# Designing a nanobody against a FeoA family protein

The target is a bacterial FeoA family protein.

Target sequence: MVPLAMCKEGEKVVVKGITGGRGIRTRLEGLGIVPGTVMEVLKSGPGPVVVKINGSRVALGFGEAMKIYVEEGA

Starting nanobody, numbered sequentially along the chain: EVQLVESGGGLVQPGRSLTLSCAASGFTVSDYGMGWYRQAPGKQRELVAAIDGDDPAYADSVKGRFTISRDNAKNSIYLQMNSLRPEDTALYYCAAFEDSFDYDSYWGQGTQVTVSS

Computed backbone of the complex, before any changes:
Amino acid sequence: MVPLAMCKEGEKVVVKGITGGRGIRTRLEGLGIVPGTVMEVLKSGPGPVVVKINGSRVALGFGEAMKIYVEEGA
Amino acid sequence: EVQLVESGGGLVQPGRSLTLSCAASGFTVSDYGMGWYRQAPGKQRELVAAIDGDDPAYADSVKGRFTISRDNAKNSIYLQMNSLRPEDTALYYCAAFEDSFDYDSYWGQGTQVTVSS
């Protein structure tokens, strides 16, 4: 189980948990990011992390990507 | 002016250890997410260790071998690298990021780690 920020491009991952305060959890939940959400990592590295969720692309900052814990698979 | 200075790299044999240091100036390390990236020739840069608040995280390839830490009194972060392998050979960068959608990030010049027998 690792933060999303550490995933490589092309990985398909499942959200296991979100850390941090109520504000960031509410923002991520509004983007459809909750435990059980499946995401494909489209871009990683310095700068924003871009994921695909249900056919939509979502850009996440480093701080957000560090607070989303995922597992490979699904 | 924001500045990150890495040190501690070198040439070591497989199975040995190194400690990398990153001294920050122009900002307080405890206010930012901090991390260590590495880039080997011909490879994408990868995040190997990060700390946000008191919560460290590691890439699977280094978990159990590398430890990130922060010393707020010295305004620095460290990477303890144990059981080094040839595939750990890379230029290691210290980085600081804001905790938002801000795409501006700060990078050091890097310190070379070479693991070779």

All structures and binding effects described here are computed, not measured.

## CDR2 and its neighbouring loops

Problem: The starting nanobody is the first reference. Gain, loss or no change from the binder replacements p.Ala57Leu, p.Tyr58Lys and p.Ala59Ile?

Solution: A predicted loss. In the reference, binder Ala57 rests against target Pro3 and Met6, while binder Tyr58 and Ala59 graze that methionine. The variant cannot be placed reliably. Larger side chains at 57 and 59 may crowd this patch.

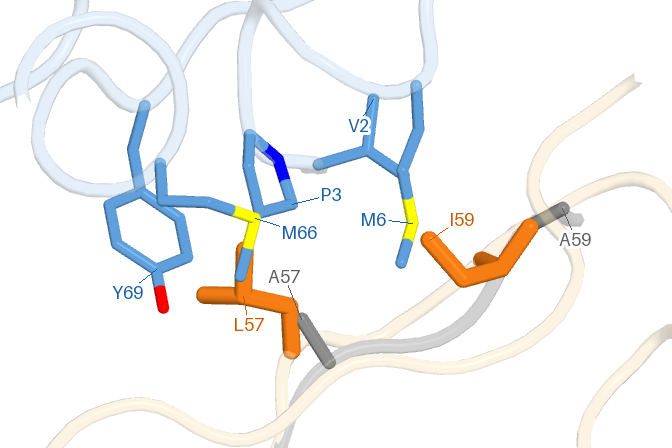
Replacements p.Ala57Leu and p.Ala59Ile overlaid on the reference pose near target Pro3 and Met6, with old side chains gray, new ones orange and target residues blue. The close-ups each come from a single predicted structure, whose polar contacts are dashed; the description keeps to bonds found in a majority of the models.

Problem: The variant with p.Gly33Lys, p.Asp99Arg and p.Ser100Gly is predicted to bind about as well as the reference. True or false?

Solution: False; modelled binding is worse. Binder Gly33 originally brushes target Phe62, binder Asp99 brushes target Gly63 and Lys67, and binder Ser100 has no lasting contact. No dependable pose emerges, perhaps because the added positive charge repels target Lys67.

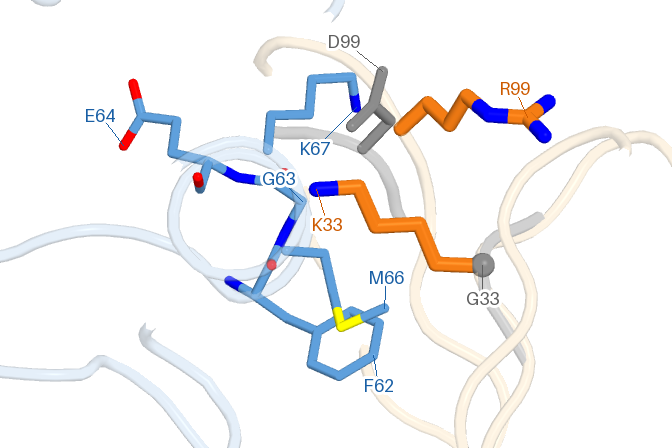
Replacements p.Gly33Lys and p.Asp99Arg overlaid on the reference pose near target Phe62 and Lys67.

Problem: Do p.Tyr58Pro and p.Phe101Trp damage predicted binding?

Solution: They do. Binder Phe101 lies against target Arg27 and Glu64 in the reference, but the variant's placement is uncertain. Tryptophan may be too bulky there, or proline may distort the CDR2 backbone.

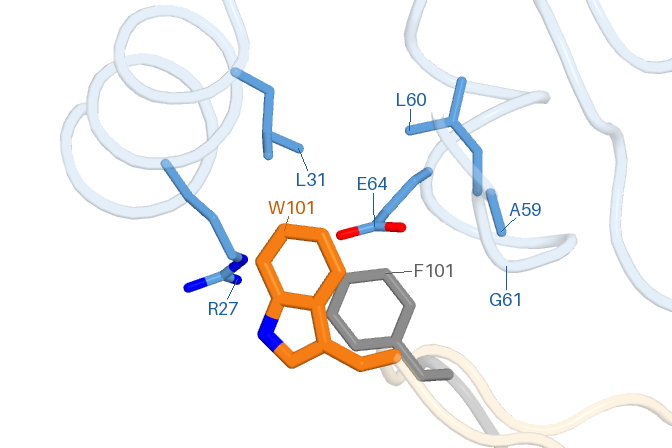
Replacement p.Phe101Trp beside target Arg27 and Glu64.

## CDR3 around target Phe62

Problem: Gain, loss or no change from p.Phe97Tyr?

Solution: Essentially no predicted change, so the reference stays. The binder's ring keeps its contact with target Phe62 and also reaches target Pro46. The added hydroxyl seems tolerated without clear benefit.

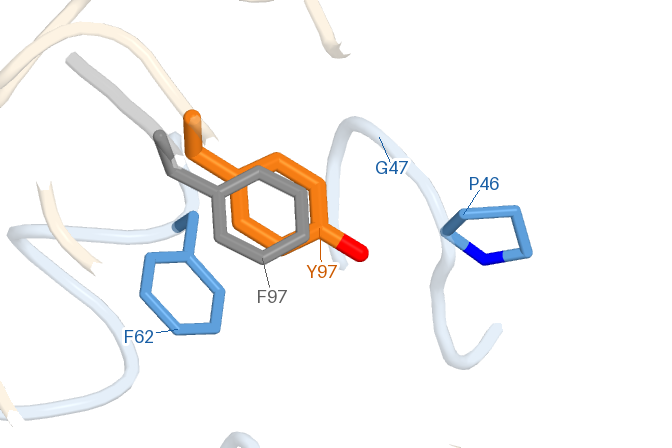
Replacement p.Phe97Tyr with target Pro46 and Phe62.

Problem: The p.Ser100Asp variant and the reference are expected to bind about equally. True or false?

Solution: True, and the replacement is not kept. The binder's serine has no steady partner, and the aspartate only skims target Gly61, leaving its charge without a salt bridge to the target.

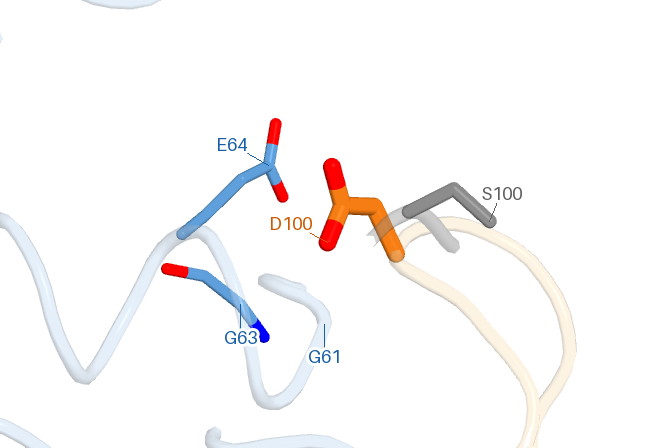
Replacement p.Ser100Asp near target Gly61, Gly63 and Glu64.

Problem: Does p.Tyr103Phe damage predicted binding?

Solution: It doesn't; modelled binding is about level, and the reference stands. Binder Tyr103 leans on target Pro48, whereas phenylalanine holds no stable contact. That contact appears to matter little in this background.

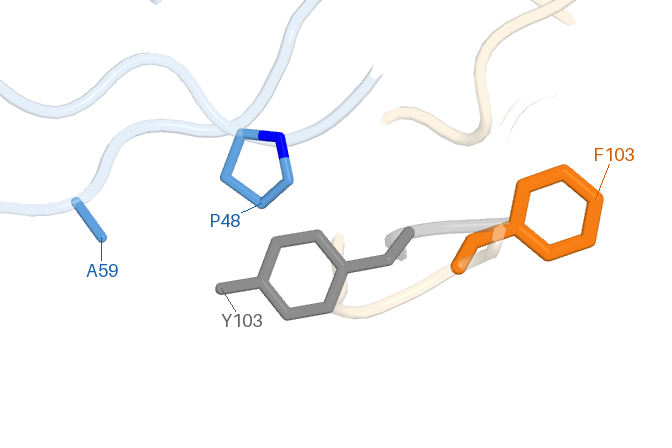
Replacement p.Tyr103Phe near target Pro48 and Ala59.

Problem: Gain, loss or no change from combining p.Phe97Tyr, p.Ser100Asp and p.Ser105Pro?

Solution: A predicted gain, and all three enter the reference. Binder Tyr97 stays on target Phe62. Binder Asp100 now nestles against target Ile24 and Gly63, forms backbone hydrogen bonds with target Gly63 and Glu64, and makes a salt bridge with target Lys67. Binder Tyr103 also gains contact with target Leu60.

Binder position 105 has no steady contact before or after. Since the other replacements are neutral singly, proline may shape the loop so that Asp100 engages, though this step does not isolate it.

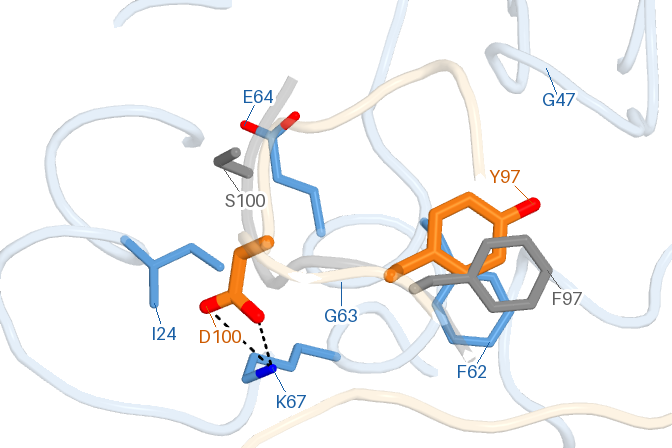
Replacements p.Ser100Asp and p.Phe97Tyr with target Ile24, Phe62, Gly63 and Lys67.

## Along the target helix from Phe62 to Lys67

Problem: With p.Ala57Leu and p.Asp100Arg, predicted binding roughly matches the new reference. True or false?

Solution: False; it is computed to be far worse, and no reliable pose remains. Arginine puts a positive charge where binder Asp100 pairs with target Lys67, so repulsion is plausible. Leucine may also crowd target Pro3 and Met6.

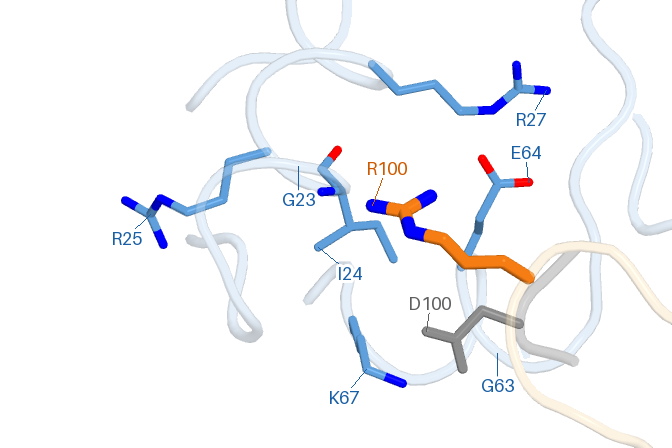
Replacement p.Asp100Arg overlaid on the reference pose near target Ile24, Arg27 and Lys67.

Problem: Do p.Asp52Glu and p.Tyr97Val harm modelled binding?

Solution: They do, and the new contacts are uncertain. Binder Asp52 forms a salt bridge with target Lys67; glutamate keeps the charge but may overshoot. Valine removes the ring that meets target Phe62. Either could be responsible.

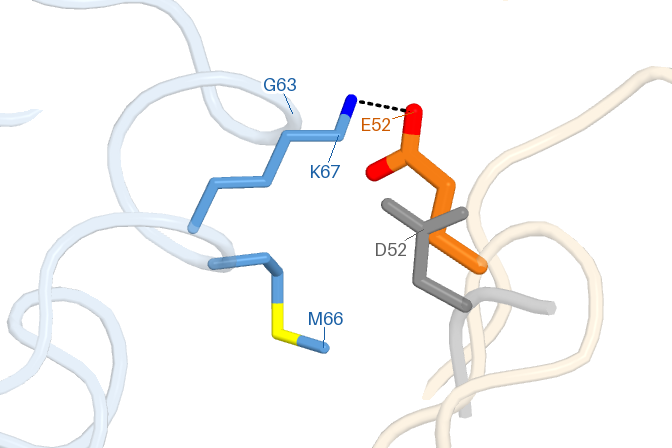
Replacement p.Asp52Glu beside target Met66 and Lys67.

Problem: Gain, loss or no change from p.Asp100Leu and p.Phe101Asn?

Solution: A predicted loss. Binder Leu100 retains the backbone hydrogen bonds but loses contact with target Ile24 and the salt bridge to target Lys67. Binder Asn101 only grazes target Arg27, Gly61 and Glu64. Backbone bonding apparently cannot make up for the lost charge and packing.

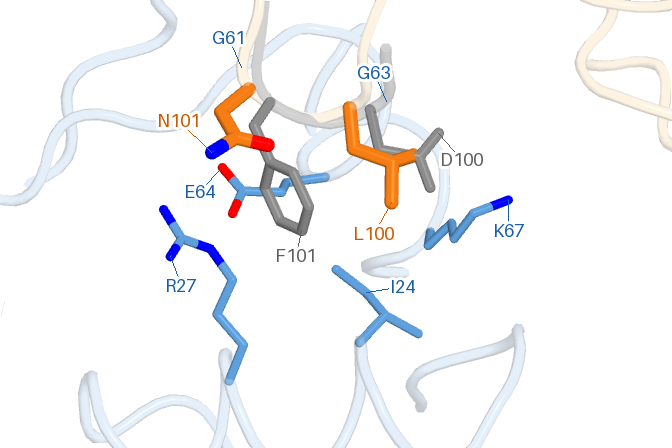
Replacements p.Asp100Leu and p.Phe101Asn with target Ile24, Arg27, Glu64 and Lys67.

Problem: A variant carrying p.Tyr97Phe and p.Tyr103Glu has about the reference's predicted affinity. True or false?

Solution: False; expected binding is weaker, with no trustworthy pose. Binder Tyr103 covers target Gly47, Pro48, Leu60 and Gly61, an uncharged patch likely to suit glutamate poorly. That is the likelier cause, since both rings perform similarly at binder position 97 in the starting background.

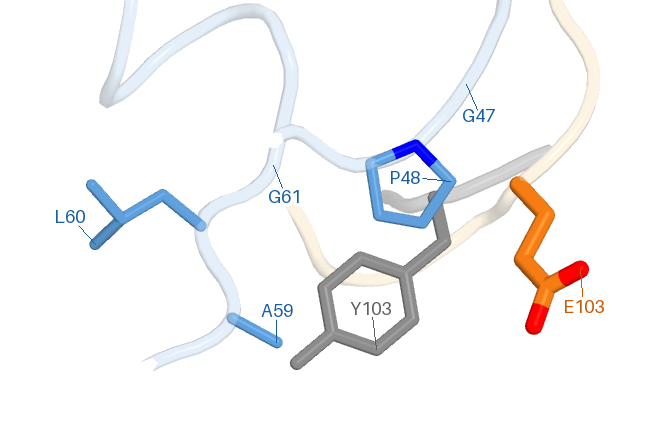
Replacement p.Tyr103Glu near target Pro48, Leu60 and Gly61.

Problem: Does p.Tyr97Thr damage predicted binding?

Solution: It does, and the variant has no well-defined placement. This step isolates binder position 97: small, polar threonine probably cannot replace the broad surface that an aromatic ring presents to target Phe62.

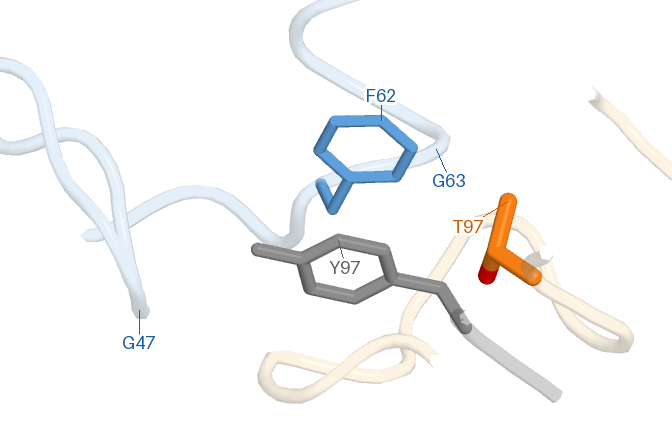
Replacement p.Tyr97Thr beside target Gly47 and Phe62.

Problem: Gain, loss or no change from p.Ala50Ser, p.Tyr58Phe and p.Asp100Arg?

Solution: A large predicted loss, leaving the pose unresolved. Arginine again reverses the charge facing target Lys67. Serine adds polarity where binder Ala50 meets target Phe62 and Met66, while binder Tyr58 only brushes target Met6. The charge reversal is the leading suspect, though it is never tested alone.

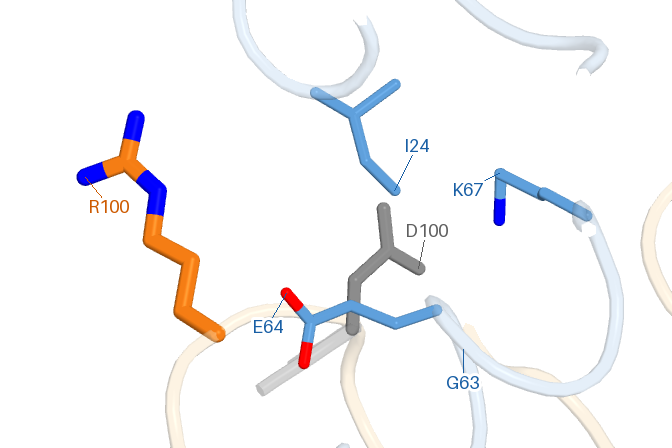
Replacement p.Asp100Arg overlaid on the reference pose near target Ile24, Glu64 and Lys67.

Problem: Together, p.Ala57Arg, p.Tyr97Leu and p.Asp100Gly leave modelled binding about the same. True or false?

Solution: False; the prediction is far worse, with no credible pose. These binder positions normally meet target Pro3 and Met6, Phe62, and Lys67, respectively. Added bulk, a missing ring and a missing negative charge could each contribute.

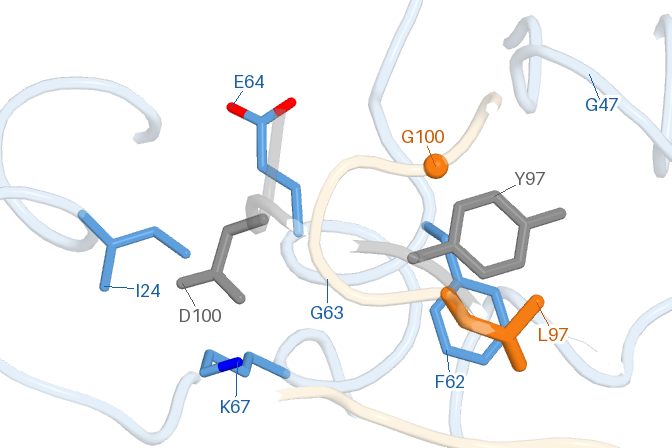
Replacements p.Asp100Gly and p.Tyr97Leu overlaid on the reference pose near target Phe62 and Lys67.

## Near target Met6 and Phe62

Problem: Do p.Ala59Asp and p.Asp102Ser damage predicted binding?

Solution: They don't; computed binding improves greatly, and both join the reference. Where binder Ala59 grazes target Met6, aspartate forms a salt bridge with target Lys8. Binder Ser102 preserves the backbone hydrogen bond to target Phe62, and binder Asp52 gains packing against target Met66. The new charge pair is a plausible explanation, but removing the charge at 102 may also help.

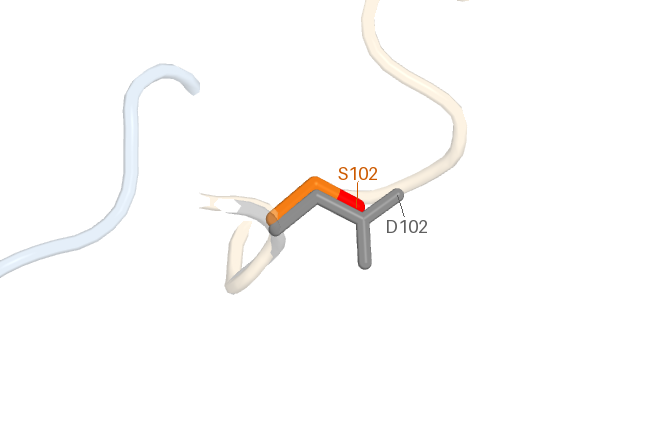
Replacement p.Asp102Ser, with no target residue close enough to be drawn.

Problem: Gain, loss or no change from p.Gly33Ile?

Solution: A predicted gain, and the replacement is kept. The binder's glycine scarcely reaches target Phe62, whereas isoleucine sits against the ring. This hydrophobic contact seems to outweigh the loss of a salt bridge between binder Glu46 and target Lys8.

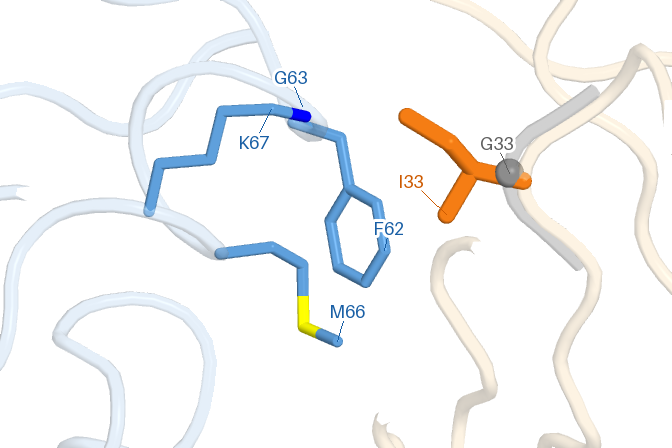
Replacement p.Gly33Ile with target Phe62 and Met66.

## The whole interface

The best design carries p.Gly33Ile, p.Ala59Asp, p.Phe97Tyr, p.Ser100Asp, p.Asp102Ser and p.Ser105Pro, and is predicted to bind far better than the start.

Its sequence: EVQLVESGGGLVQPGRSLTLSCAASGFTVSDYIMGWYRQAPGKQRELVAAIDGDDPAYDDSVKGRFTISRDNAKNSIYLQMNSLRPEDTALYYCAAYEDDFSYDPYWGQGTQVTVSS

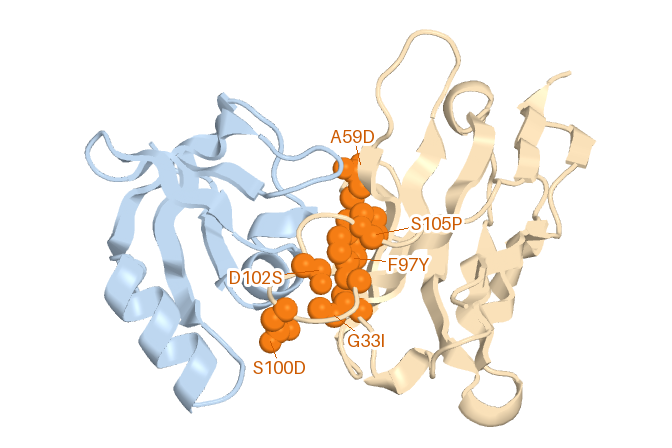
The final complex, with the target pale blue, the binder pale orange and side chains that differ from the start as orange spheres.

The predictions favor surrounding target Phe62 with nonpolar surface from binder Ile33, Leu47, Ala50 and an aromatic ring at 97. They also favor acidic partners for the target's lysines: binder Asp52 and Asp100 for Lys67, and binder Asp59 for Lys8. The preferred CDR3 includes Ser102 and Pro105 and hydrogen-bonds to the target backbone from Phe62 to Glu64.

Around this core, the favored design keeps binder Phe101 against target Arg27 and Glu64, binder Tyr103 over target Pro48 and Leu60, and the small binder Ala57 beside target Pro3 and Met6. Binder framework residues Tyr37, Arg45 and Trp107 meet target Pro46.

The predictions disfavor losing the ring at binder position 97. With less certainty, because these replacements come in groups, they also argue against arginine or an uncharged residue at 100, bulk at 57, and trading the rings at 101 and 103 for smaller polar or charged side chains.